The target is a bacterial protein from the family of mannosyltransferase OCH1 and related enzymes.

Target sequence: MIPKIIHYCWFGRSPLSELTKQCIASWEKYCPEYKIIRWDENNVDLNSCSFVRQAYKEKKWAFVSDYVRLKVVNEYGGIYLDTDVELIKPLDDLLIYPAYIGL

Starting binder: QSSFSALPLFPEGVQRVSEETAREYVRGPIASWEDYFRRFRSKLKAWLAKTSDPEIRRDIEAMIAFIDEQLKIIAALQ

Computed backbone of the complex, before any changes:
């Protein structure tokens, strides 16, 4: 069974864009029982391997996010949503379909 | 971190979701799992070609190997 966790990434220490805020609000609206976890510089060890340290140093936010996405889904389960993906209906019917939506 | 597990990323009983079905739930860009993994692998290979650092190369190679294993698992789904 897929855990009720939604993961997303936001690296670069910039404020969330208005689109991102709108998308996260839709996740809270349609998936109120899901734990939404933001992964950023405050909870990811960016020195954990040479690749991610170098990617962050070079400001390659997409590489950092791709690494963290695979790591956290592999370790914790749940789903990963890109910050430009808006939900329009609850995900409960998809719990047996671990879809990667967005990019 | 080169500690990616050999375990499948996807739980037992997982099935494909069609683009039509996904559109019932989301707005915004969507991509199949295969498309996502192929694009990420392509970016990793491009970086591998540009770096000589053995620790970075090892990390990239481990990620490519993990991605290749996931693509084999996805190809076996109905």
């Amino acid at each position: 069974m897929i855990p009720k966790i939604i993961h997303y990434c936001w690296f670069g220490r910039s404020p969330l864009s208005e689109l991102t805020k709108q998308c996260i609000a839709s996740w809270e609206k349609y998936c109120p029982e899901y734990k939404i976890i933001r992964w950023d510089e405050n909870n990811v060890d960016l020195n954990s391997c040479s690749f991610v340290r170098q990617a962050y140093k070079e400001k390659k936010w997409a590489f950092v996010s791709d690494y963290v996405r695979l790591k956290v889904v592999n370790e914790y389960g749940g789903i990963y949503l890109d910050t430009d993906v808006e939900l329009i209906k609850p995900l409960d019917d998809l719990l047996i379909y671990p879809a990667y939506i967005g990019l | 971190q080169s500690s990616f597990s050999a375990l499948p990323l996807f739980p037992e009983g997982v099935q494909r979701v069609s683009e039509e079905t996904a559109r019932e739930y989301v707005r915004g860009p969507i991509a199949s799992w295969e498309d996502y993994f192929r694009r990420f692998r392509s970016k990793l290979k491009a970086w591998l070609a540009k770096t000589s650092d053995p620790e970075i190369r090892r990390d990239i190679e481990a990620m490519i190997a993990f991605i290749d294993e996931q693509l084999k698992i996805i190809a076996a789904l109905q």

Each variant's structure and change in binding are computed predictions, not measurements.

The first mutant changes the binder's Q to E at position 1, R to I at 23 and D to S at 59. The prediction marks it as affinity-reducing, so the starting design remains the template. D59, in helix 3, hydrogen-bonds to the backbone of target S50 and F51, while serine only rests against them. That is the likely cost, since the other two positions hardly meet the target.

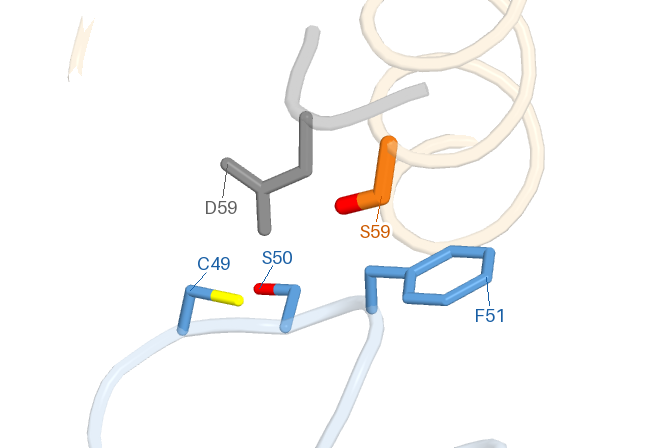
D to S at position 59, with the old side chain gray, the new one orange, and target C49, S50 and F51 blue. Throughout, dashed lines are the polar contacts of just the one model drawn; some don't hold up in repeat predictions, and the text doesn't count them.

With V to S at position 14, Y to F at 36 and I to L at 56, the mutant behaves as an improved binder in the model and becomes the template. In helix 2, F36 gives up a hydrogen bond to target D66 but keeps the ring's packing. L56 trades target S50 for the greasier F51. Loop residue 14 moves from target P98 to A99, and nearby binder residues 15 and 17 gain backbone hydrogen bonds to target I101. Any of these could contribute.

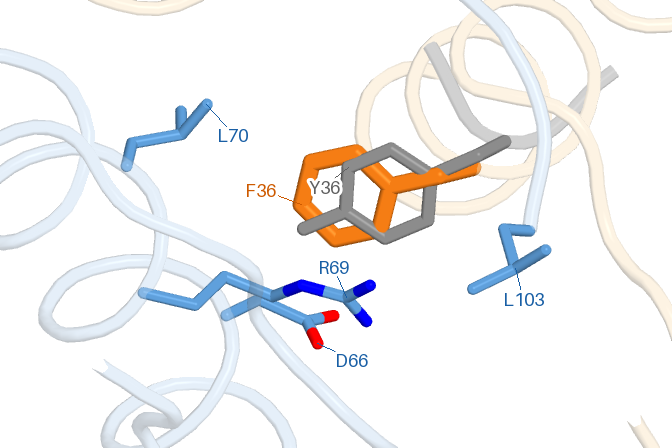
Y to F at position 36, beside target D66, R69, L70 and L103.

For W to F at position 33 and F to V at 66, predicted affinity is far lower than the template's. The smaller ring at 33, in helix 2, loses target L70 and V73, and V66 no longer reaches L70 either. Together they probably leave a hydrophobic patch poorly covered.

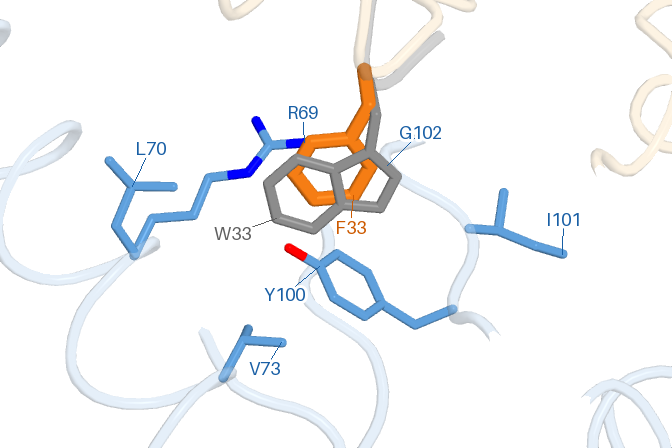
W to F at position 33, among target R69, L70, V73 and I101.

Changing F to L at position 4, V to T at 26 and L to F at 77 is neutral for predicted affinity, and the template stays. Loop residue 4 lets go of target Y67, L70 and K71, suggesting those contacts are dispensable here. T26, shaped like valine, still meets target V85, and F77 keeps target I101.

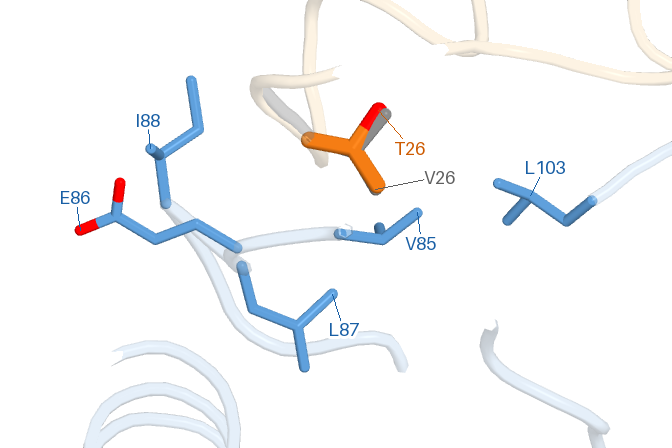
V to T at position 26, near target V85 and L103.

E to D at position 24, F to R at 40 and E to Q at 55 are together predicted to be strongly affinity-reducing. F40, in helix 2, nestles among target F51, F63, Y67 and L70. Arginine abandons that hydrophobic cluster for a salt bridge with target D66, close to the like charge of target R69. The shorter D24 also loses its salt bridge to target K89.

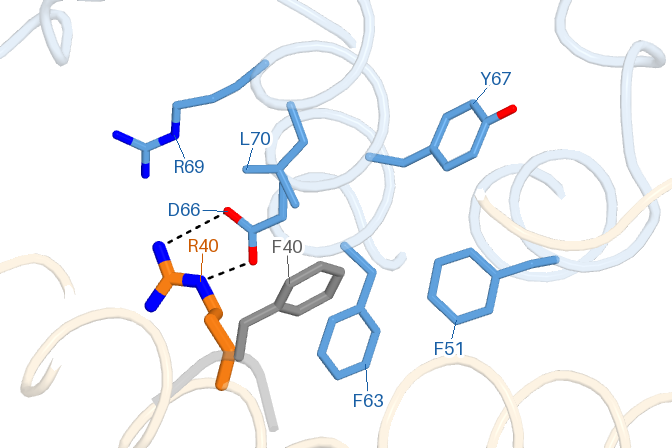
F to R at position 40, amid target F51, F63, D66, Y67, R69 and L70.

A mutant with R to W at position 16, L to I at 56 and D to E at 59 is modelled as binding about as well as the template, which is kept. Glutamate preserves the hydrogen bonds to the backbone of target S50 and F51, so either carboxylate seems to serve. W16 leans on target I101, and I56 shifts from target F51 to S50.

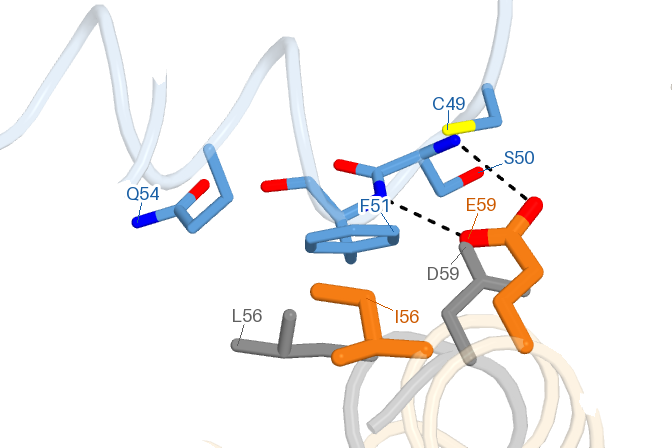
D to E at position 59 and L to I at 56, beside target C49, S50, F51 and Q54.

With F to Y at position 36, F to S at 40 and L to S at 56, computed affinity falls far below the template's. Y36 and S56 make hydrogen bonds to the target, but S40 is too small and polar to fill the hydrophobic cluster, and residue 56 leaves target F51. The new bonds apparently cannot repay the lost packing.

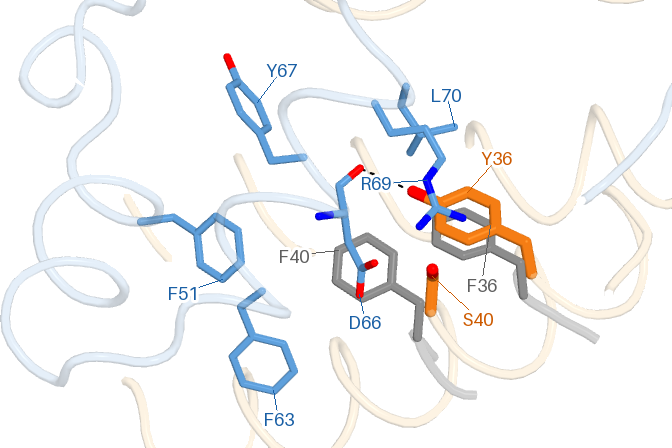
F to Y at position 36 and F to S at 40, facing target F51, F63, D66 and L70.

The replacements Y to G at position 25, L to Y at 44 and D to K at 59 sharply reduce predicted affinity. In helix 1, G25 keeps its backbone bond to target I88 but has no ring to lay across target K89, P90, L91 and L94. Lysine's side chain cannot accept the hydrogen bonds that D59 did. Y44 keeps the same neighbours, making the other two likelier culprits.

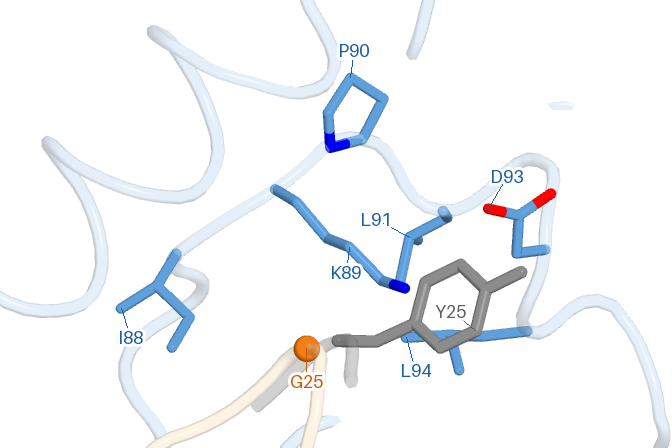
Y to G at position 25, along target I88, K89, P90, L91 and L94.

S to A at position 2 with Q to K at 15 is predicted to be affinity-enhancing, and both enter the template. A2 settles against target C49, and binder L7 gains a backbone hydrogen bond to target N74. K15 keeps glutamine's contact with target Y97 and its backbone pairing with A99 and I101. The visible gains lie near the binder's N terminus, though neither replacement is tested alone.

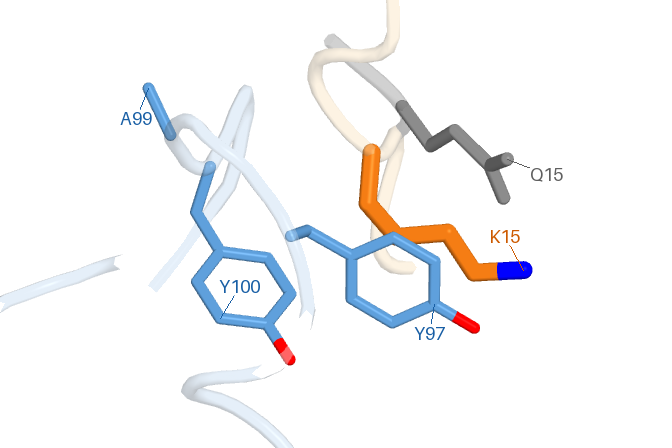
Q to K at position 15, next to target Y97, A99 and Y100.

Carrying S to F at position 14, W to G at 33 and K to Y at 43, the next mutant is modelled as a severely compromised binder. Glycine removes the indole that lay against target R69 and V73, and Y43 forfeits the salt bridge to target D66. F14 adds a contact with target Y100, evidently too little to compensate.

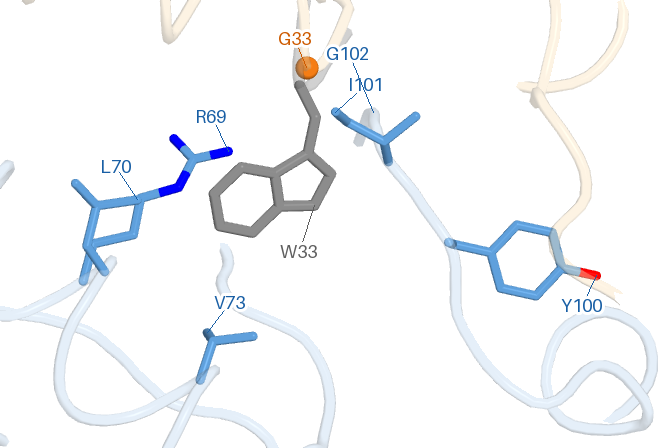
W to G at position 33, near target R69, V73, I101 and G102.

For L to F at position 7, K to L at 15 and V to I at 26, predicted affinity is similar, so the template holds. Loop residues 7 and 15 hydrogen-bond through their backbones, which may explain why new side chains are tolerated. L15 adds target Y100, and I26 touches target V85 and L103 just as valine did.

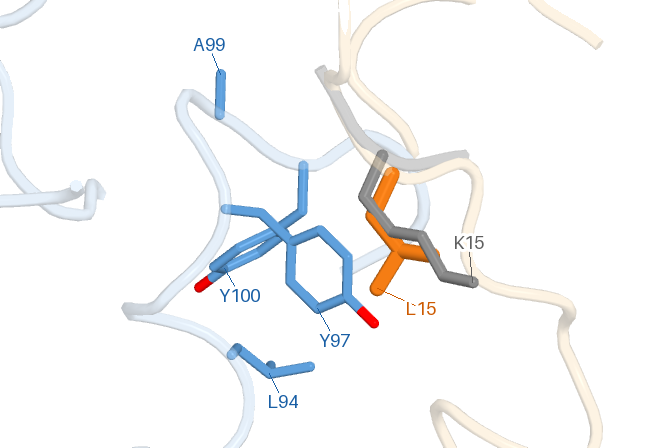
K to L at position 15, beside target L94, Y97, A99 and Y100.

Changing A to V at position 22 and L to I at 44 has little effect on expected affinity, and neither is kept. Both are modest hydrophobic swaps that preserve their partners: target L103 for residue 22, and target F51 and F63 for residue 44.

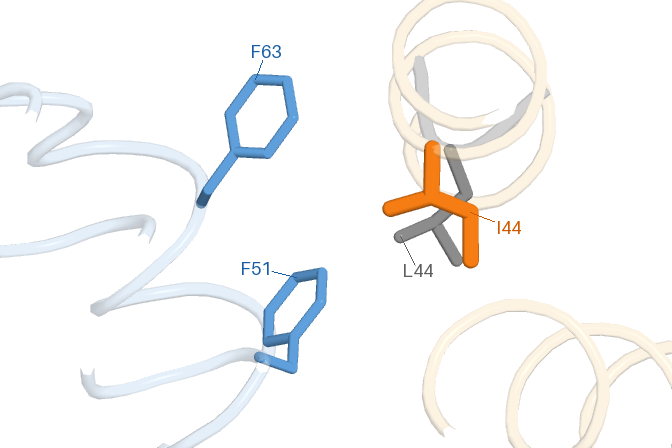
L to I at position 44, against target F51 and F63.

The prediction for P to L at position 11 with E to D at 12 is affinity-reducing. Both loop residues lose touch with target P98, and binder S3 and L7 lose backbone hydrogen bonds to target K71 and N74. Proline's rigidity may help hold this whole stretch in place.

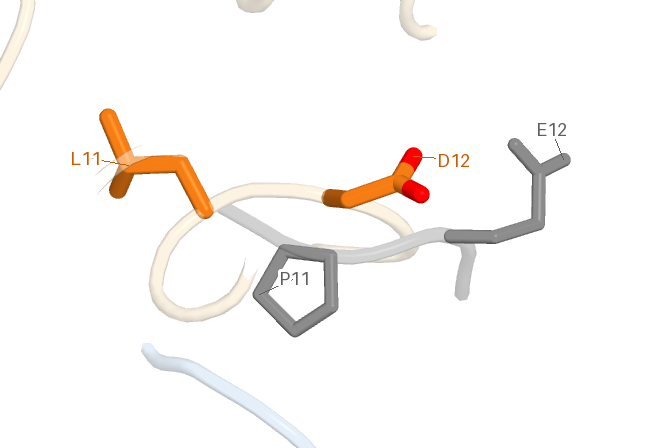
P to L at position 11 and E to D at 12, with the old binder overlaid on the new pose and no target residue near enough to draw.

With S to V at position 14, F to Y at 37 and D to S at 59, the mutant behaves as a much weaker binder in the model. S59 keeps a hydrogen bond to the backbone of target F51 but loses the one to S50. V14 gains contacts, and Y37 still meets target L70. The whole pose shifts, however, pulling binder F4 off target L70 and K71, so blame is hard to assign.

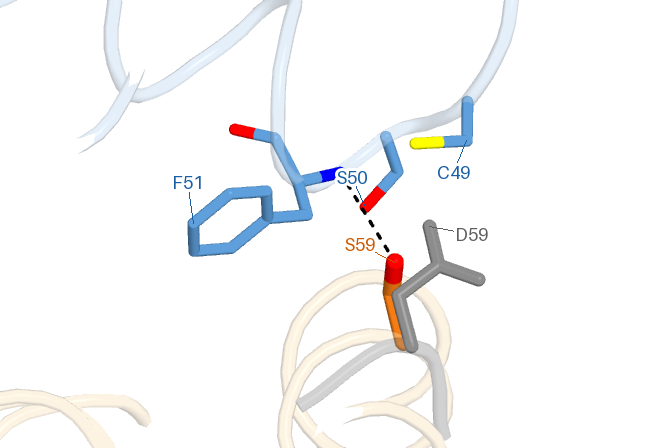
D to S at position 59, by target C49, S50 and F51.

For Y to K at position 25 and W to L at 33, predicted affinity is far below the template's. K25 keeps some of tyrosine's packing and forms a salt bridge with target D93, while binder E24 loses its own with target K89. L33 only grazes the target, which again suggests that this site needs tryptophan's broad ring.

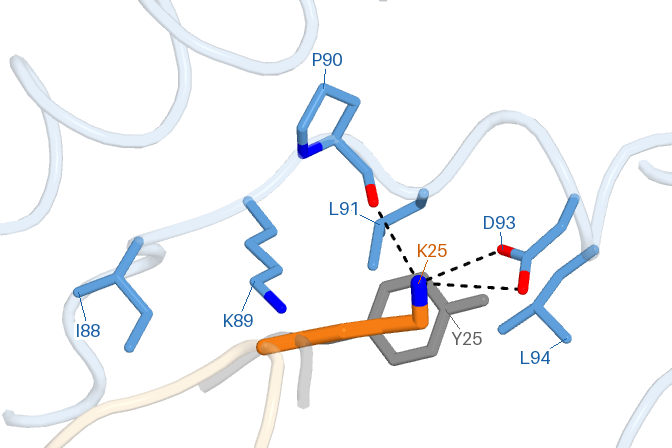
Y to K at position 25, alongside target K89, P90, L91 and D93.

The replacements V to I at position 17, E to D at 55 and M to I at 63 enhance predicted affinity and are kept. I17 loses its backbone bond to target I101 but extends its contact from target Y100 to G102 and L103. I63 keeps target F51 and Y67, and D55 stays at the fringe. The wider packing at 17 is a plausible cause, though it is not isolated.

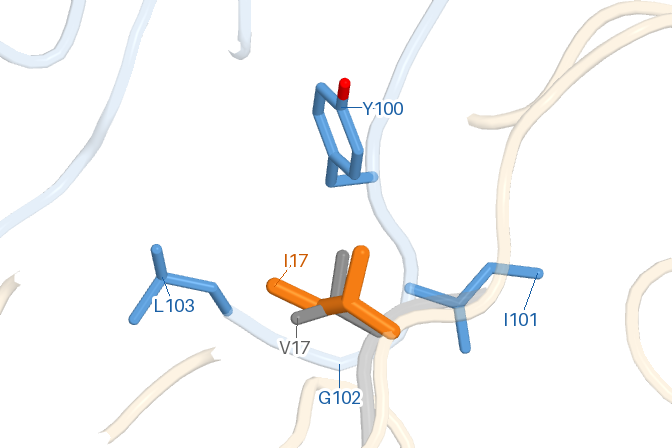
V to I at position 17, beside target Y100, I101, G102 and L103.

That mutant is the best design overall, predicted to bind far better than the start, with a confidently modelled interface. It carries A2, S14, K15, I17, F36, D55, L56 and I63.

Final binder: QASFSALPLFPEGSKRISEETAREYVRGPIASWEDFFRRFRSKLKAWLAKTSDPDLRRDIEAIIAFIDEQLKIIAALQ

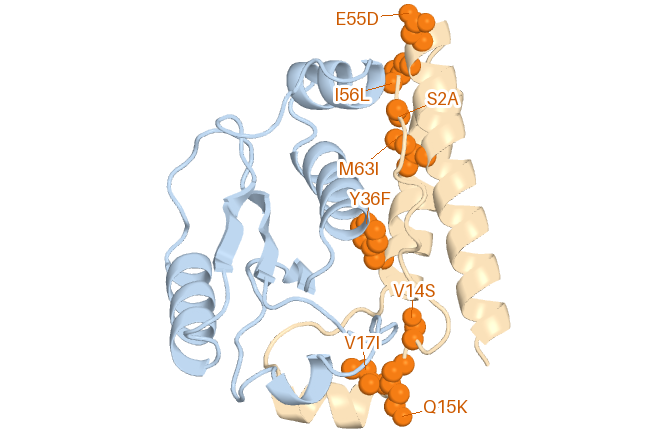
The final complex, with the target pale blue, the binder pale orange and side chains that differ from the start as orange spheres.

For this target, the predictions favor large hydrophobic side chains along the binder's helix 2: W33 against target R69, L70 and V73, and F40 among target F51, F63 and Y67. Binder F36, W47, L56 and leucine or isoleucine at 44 extend that surface. They also favor a carboxylate at 59 to meet the backbone of target S50 and F51, tyrosine at 25, and a loop that keeps P11 and lays I17 on the target's C-terminal stretch.

Because the replacements come in groups, each preference is an inference. The predictions argue against shrinking 33, putting a polar or charged residue at 40, or removing the acid at 59. New hydrogen bonds and salt bridges appear to be poor substitutes for aromatic packing at the heart of this interface.